Q: The target is the bacterial small ribosomal subunit protein bS16: MERIRLQRFGRCHQPFYAIVVANKKSKRDGKCIERLGYYNPFAAGSEKTINLNIERYQYWFEKGAQPSDKAKYLFKLAKKTLRTENESQ

The starting design is a 75-residue minibinder: HNNEGEVATEAELRAVIRLGGRILWKYLDKLSGEQFKRIVSIKEYMREHPEKVTRRRLRRYRRTFERIEEAVENQ

Predicted starting complex, target first:
Amino acid sequence: MERIRLQRFGRCHQPFYAIVVANKKSKRDGKCIERLGYYNPFAAGSEKTINLNIERYQYWFEKGAQPSDKAKYLFKLAKKTLRTENESQ
Amino acid sequence: HNNEGEVATEAELRAVIRLGGRILWKYLDKLSGEQFKRIVSIKEYMREHPEKVTRRRLRRYRRTFERIEEAVENQ
């Protein structure tokens, strides 16, 4: 059974969380089936905080992948951010 | 006689944002969904409304982050 979760990614100077689809038995920071996007926990000011492929997230969710509480919240945040960008004309 | 009612500087905001980010990074597996959401939502508020964050409010945010960190360290 697949999960949608956060995974540490990047280097000690530029850490990011990847938002990934992974098998339930996969290591927390191991290989994943698909990377859906990223979250930068250190973003400030105008730096980009989150980038998430909403369509791929929804595809996996409809296939029965179980998102963590953290991934669910970041999905909501990503939708808010994308809506704001699309409406800023 | 202090300036805690003044809007915090960009450098002061960044310092507290970095504290929140460090906690998120270090304690991903130990943070509850609620603790995670609280840190992220506070960081987003500061980014969206920096002009509304007084030094007093910033100190309260820092203490919130510190209390969350202390709680997860004791797990």

Where do they meet?

A: Two binder helices and their connecting loop cover a site that includes the target's aromatic Y17, Y39, F42 and Y73, its leucines L6, L74 and L77, and its basic R8, R28, K70 and K80. All structures and binding effects here are computed predictions, not measurements. Each variant is made from, and compared with, the best design so far, called the reference.

Q: What happens with the binder mutations R to F at position 22 and E to N at position 44?

A: The predicted effect is strongly negative. Position 22, in the first helix, still grazes target F42, and position 44, in the second, still rests against target L77. These contacts do not explain the drop.

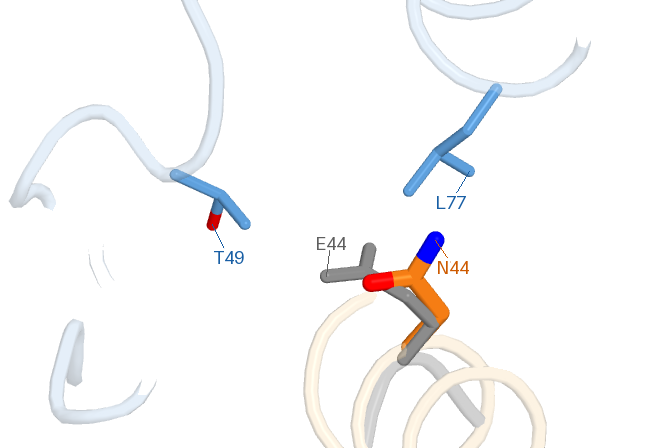
E to N at position 44 near target T49 and L77, with the old side chain gray, the new one orange and target residues blue. The close-ups each come from a single predicted structure, whose polar contacts are dashed; the description keeps to bonds found in a majority of the models.

Q: And E to S at position 48?

A: Predicted binding is about the same, so the reference stays. Serine gives up a salt bridge from the second helix to target K80, suggesting that this charge pair contributes little.

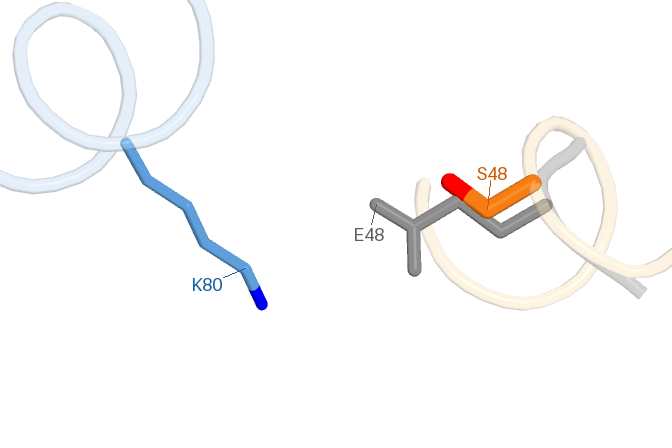
E to S at position 48, with target K80.

Q: What about F to I at position 36?

A: This variant is predicted to bind far worse. The phenylalanine, on the second helix, lies against target L6, K70 and L74; with isoleucine, the binder cannot be placed reliably. A smaller, branched side chain probably cannot replace the broad ring.

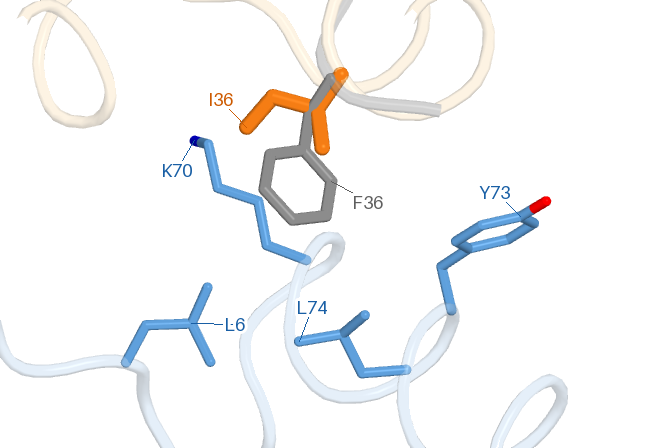
F to I at position 36, overlaid on the earlier pose, with target L6, K70, Y73 and L74.

Q: What comes of W to M at position 25, L to D at position 28 and G to A at position 33?

A: The combination is computed to be favorable and becomes the reference. Flexible M25 keeps tryptophan's packing against target R8, P15, Y17 and F42, and adds F16 and P41. In the loop, D28 loses leucine's contact with target L6 but hydrogen-bonds to Y17 and forms a salt bridge with K70, plausibly suiting these basic surroundings. A33 settles against target D69. No mutation can be credited alone.

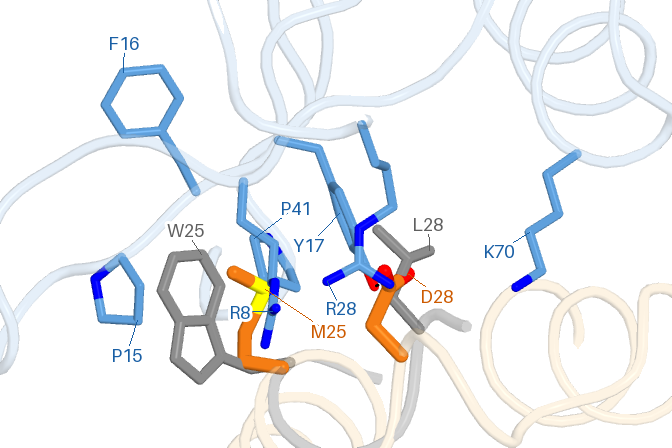
W to M at position 25 and L to D at position 28, with target R8, P15, F16, Y17, R28, P41 and K70.

Q: How about R to H at position 18 with R to L at position 38?

A: The predicted effect is positive, and both are carried forward. Where arginine only brushed target F42, H18 packs against it and hydrogen-bonds to its backbone. Binder R47 also gains a bond to the backbone of target A43. Position 38 has no lasting contact either way, so histidine is the likelier contributor, though it is not tested alone.

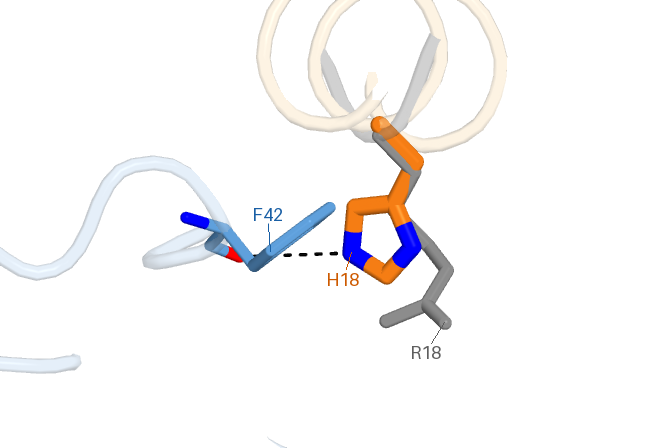
R to H at position 18, with target F42.

Q: And K to E at position 37?

A: The computed effect is roughly neutral, and K37 stays. Both side chains lean on target Y73, so the contact may depend more on their carbon chains than on charge.

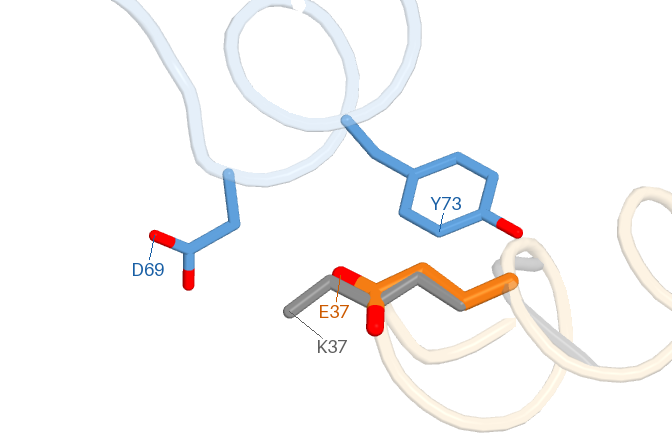
K to E at position 37, with target D69 and Y73.

Q: What about L to F at position 24 with D to E at position 29?

A: The pair is computed to be highly unfavorable. F24 gains packing against target Y17, Y39 and P41, and E29 turns a glancing contact with target R28 into a salt bridge. However, binder M25 loses target F16 and P41, and binder D28 stops packing against Y17. The larger ring may displace its neighbors.

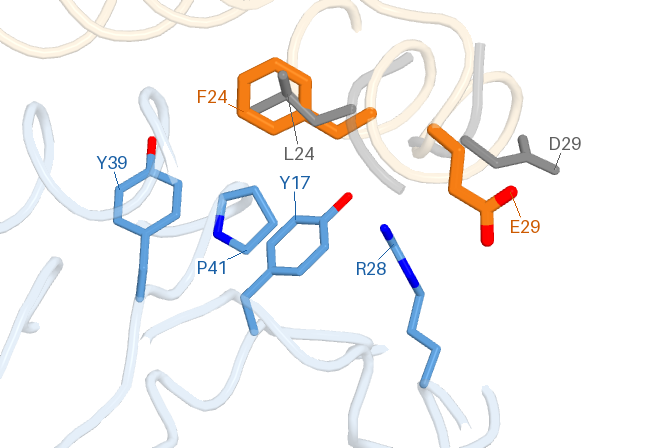
L to F at position 24 and D to E at position 29, with target Y17, R28, Y39 and P41.

Q: What does E to L at position 44 do?

A: Its predicted effect is strongly negative. Leucine still meets target L77 but cannot make the hydrogen bond to T49 that glutamate has in this reference. Binder H18 and K43 also lose their bonds to target F42 and Y39, respectively. The carboxylate may support a wider polar network.

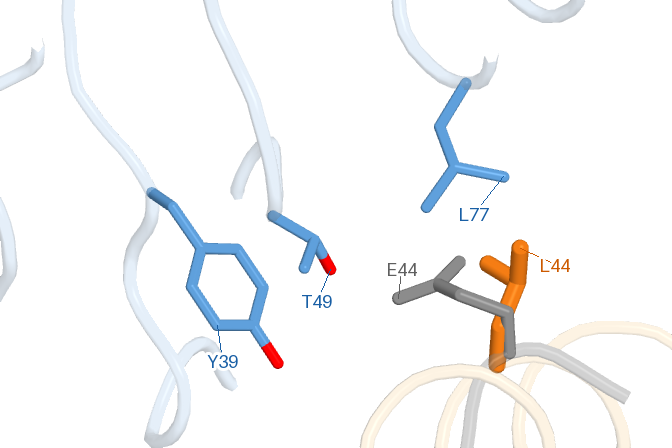
E to L at position 44, with target Y39, T49 and L77.

Q: And L to V at position 31 with F to W at position 36?

A: Predicted binding hardly changes, and neither is kept. V31 loses a faint contact with target K70. W36 retains phenylalanine's partners, adds target Y73 and hydrogen-bonds to Y17. A larger ring seems to fit, without a net gain in this pairing.

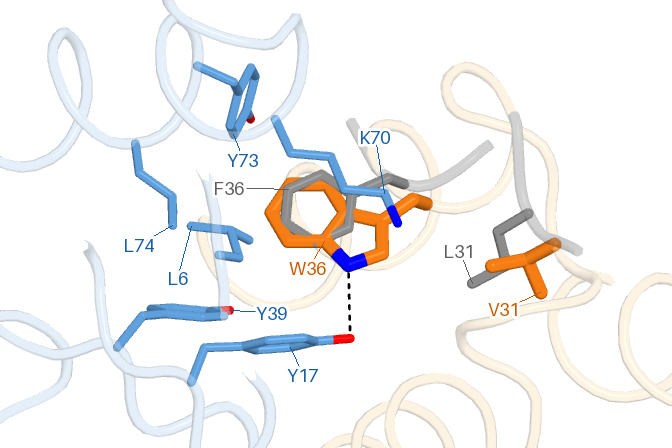
F to W at position 36 and L to V at position 31, with target L6, Y17, Y39, K70, Y73 and L74.

Q: How does L to Y at position 24 fare with V to F at position 40?

A: The variant is predicted to bind far worse. In the reference, the L24 backbone bonds to target Y17, and V40 sits against target Y39 and Y73. With both rings added, no dependable arrangement emerges, perhaps because of crowding at either position.

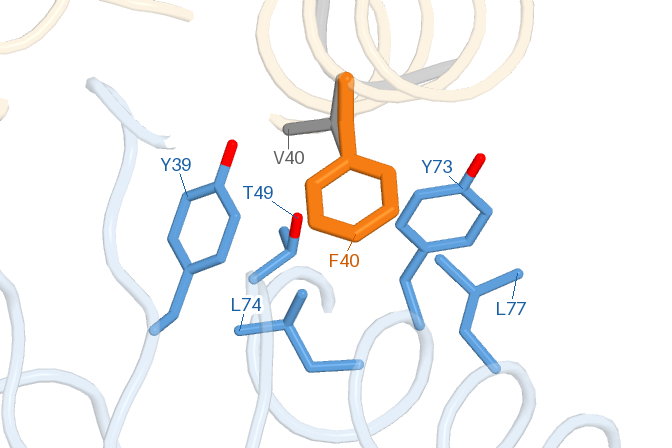
V to F at position 40, with target Y39, T49, Y73, L74 and L77.

Q: What about R to I at position 14 and H to Y at position 18?

A: The predicted effect is negative. I14 loses arginine's contact with target A44, while Y18 still packs against target F42 but lacks histidine's bond to its backbone. Binder K43, E44 and R47 lose hydrogen bonds too. Either mutation could be responsible.

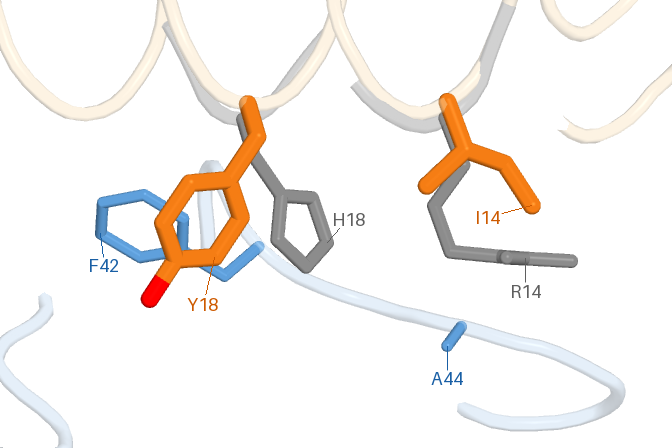
H to Y at position 18 and R to I at position 14, with target F42 and A44.

Q: And L to A at position 24, M to K at position 25 and V to F at position 40?

A: Together they are computed to be very unfavorable, and the binder's placement is uncertain. Lysine puts a charge where methionine lay against a largely nonpolar patch around target F16, Y17 and P41. That may be costly, but so may shrinking position 24 or enlarging position 40.

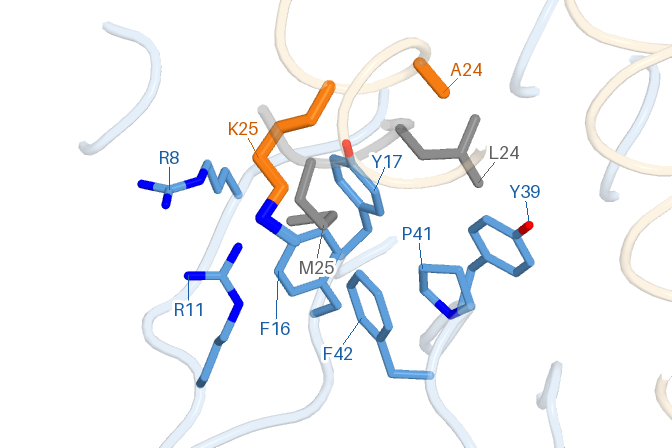
M to K at position 25 and L to A at position 24, with target R8, R11, F16, Y17, Y39, P41 and F42.

Q: What follows from L to F at position 31, F to Y at position 36 and K to R at position 37?

A: This variant is predicted to bind much worse. Y36 keeps target K70 but loses L6, Y17 and L74, while F31 finds no stable partner and R37 still meets target Y73. The added hydroxyl may suit the leucine patch poorly, though its effect is not isolated.

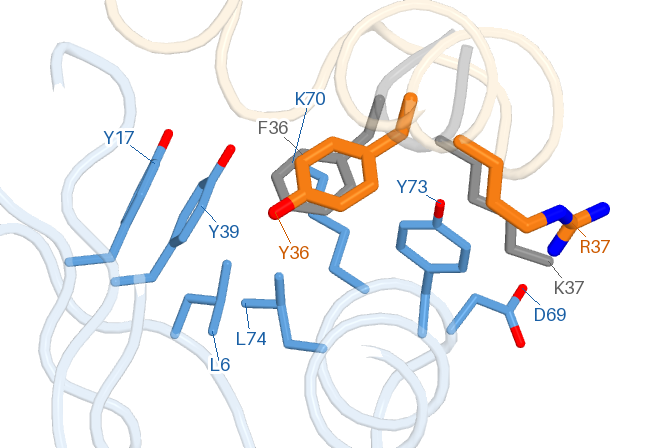
F to Y at position 36 and K to R at position 37, with target L6, Y17, Y39, D69, K70, Y73 and L74.

Q: How about D to N at position 28, F to Y at position 36 and R to A at position 47?

A: The predicted effect is strongly negative, with no trustworthy bound structure. Besides altering the ring at 36, the mutations remove the charge that paired with target K70 and the arginine that bonded to the backbone of target A43, G45 and E47. Any of these could matter.

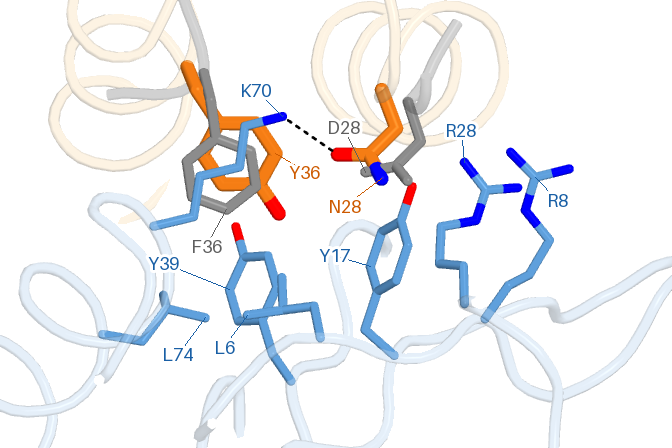
D to N at position 28 and F to Y at position 36, with target L6, R8, Y17, R28, Y39, K70 and L74.

Q: And G to D at position 21 with F to A at position 36?

A: The pair is computed to be highly unfavorable, leaving the binding geometry unresolved. Alanine removes the ring that covered target L6 and L74, while aspartate adds bulk and charge where glycine skimmed target P41 and F42. Both are plausible causes.

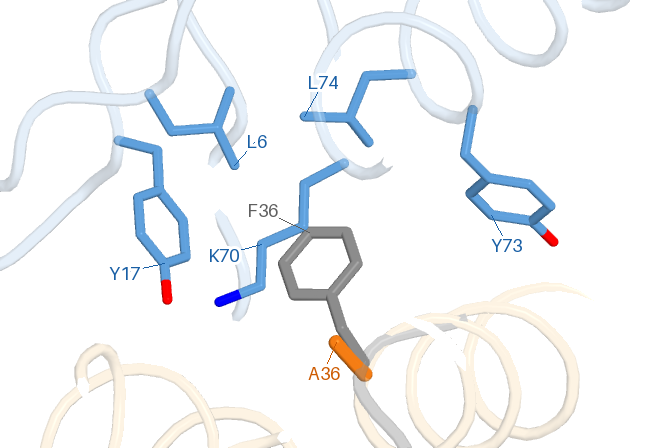
F to A at position 36, overlaid on the earlier pose, with target L6, Y17, K70, Y73 and L74.

Q: What about H to F at position 18 and R to W at position 22?

A: Binding is predicted to be far worse. F18 stays against target F42, but its ring cannot hydrogen-bond to the backbone. W22 only grazes target C12 and F42, where arginine packed against F42, and binder E44 loses its bond to target T49. Extra hydrophobic surface apparently does not compensate.

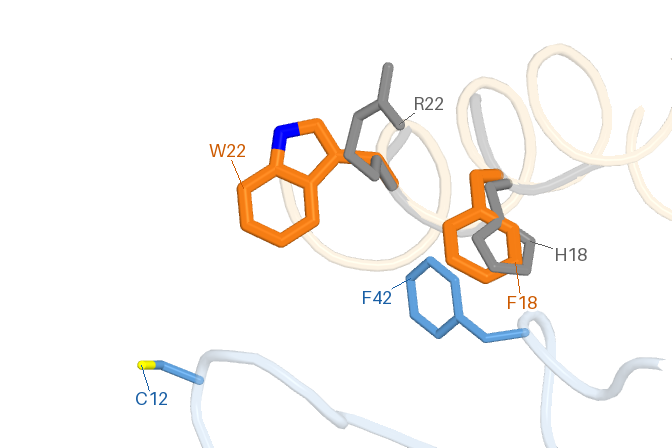
H to F at position 18 and R to W at position 22, with target C12 and F42.

Q: What does L to I at position 24 do?

A: The variant is predicted to bind better and becomes the reference. Leucine offered a backbone hydrogen bond to target Y17, whereas isoleucine packs against Y17 and P41. Branching nearer the backbone may fit this surface better, even though binder D28 loses its salt bridge to target K70 and binder F36 its contact with Y17.

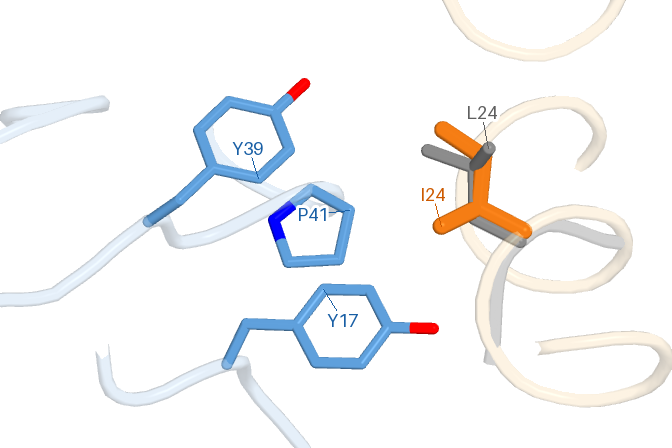
L to I at position 24, with target Y17, Y39 and P41.

Q: And K to Y at position 43?

A: The predicted effect is strongly negative. Lysine reaches from the second helix to hydrogen-bond with target Y39 and the backbone of P41. Tyrosine yields no reliable complex, probably because a rigid ring cannot mimic a flexible chain tipped with an amine.

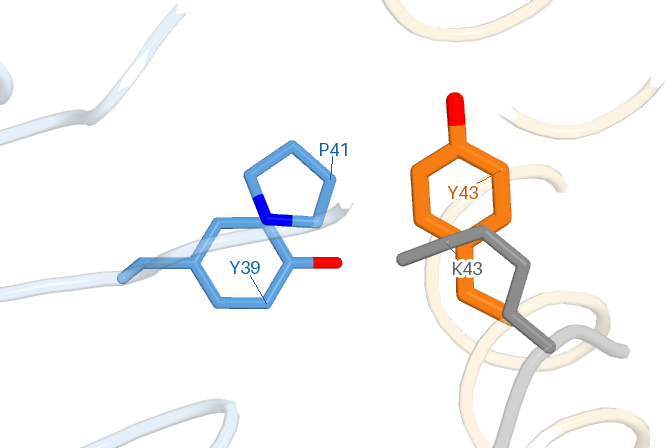
K to Y at position 43, with target Y39 and P41.

Q: Which design is best overall?

A: The reference carrying H18, I24, M25, D28, A33 and L38 has a confidently modelled interface and is predicted to bind far better than the start: HNNEGEVATEAELRAVIHLGGRIIMKYDDKLSAEQFKLIVSIKEYMREHPEKVTRRRLRRYRRTFERIEEAVENQ

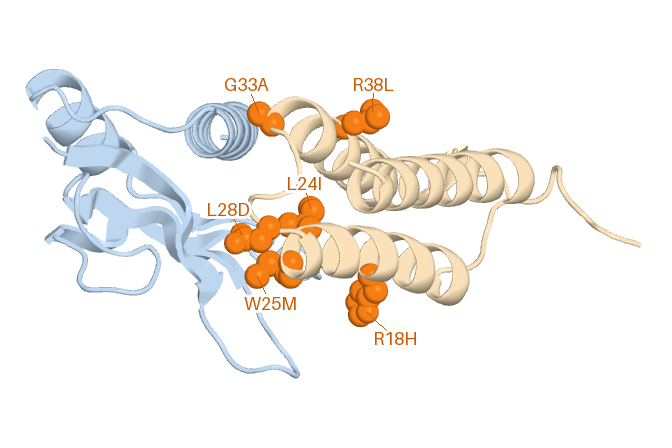
The final complex, with the target pale blue, the binder pale orange and side chains that differ from the start as orange spheres.

Q: What does this target want from a binder?

A: The predictions favor closely fitted nonpolar side chains: binder I24 and M25 against target Y17 and P41, V40 against target Y39 and Y73, and F36, or possibly tryptophan, against target L6, K70 and L74. Around these they favor specific polar contacts: binder H18 to the target's F42 backbone, D28 to target R8, Y17 and R28, K43 to target Y39 and P41, and E44 to target T49. Charge at binder positions 37 and 48 seems to matter little.

They argue against isoleucine at 36, tyrosine at 43 and leucine at 44. Less certainly, because those mutations come in combinations, they also disfavor aromatic rings at 22, 24 or 40, tyrosine or alanine at 36, and phenylalanine or tyrosine in place of H18.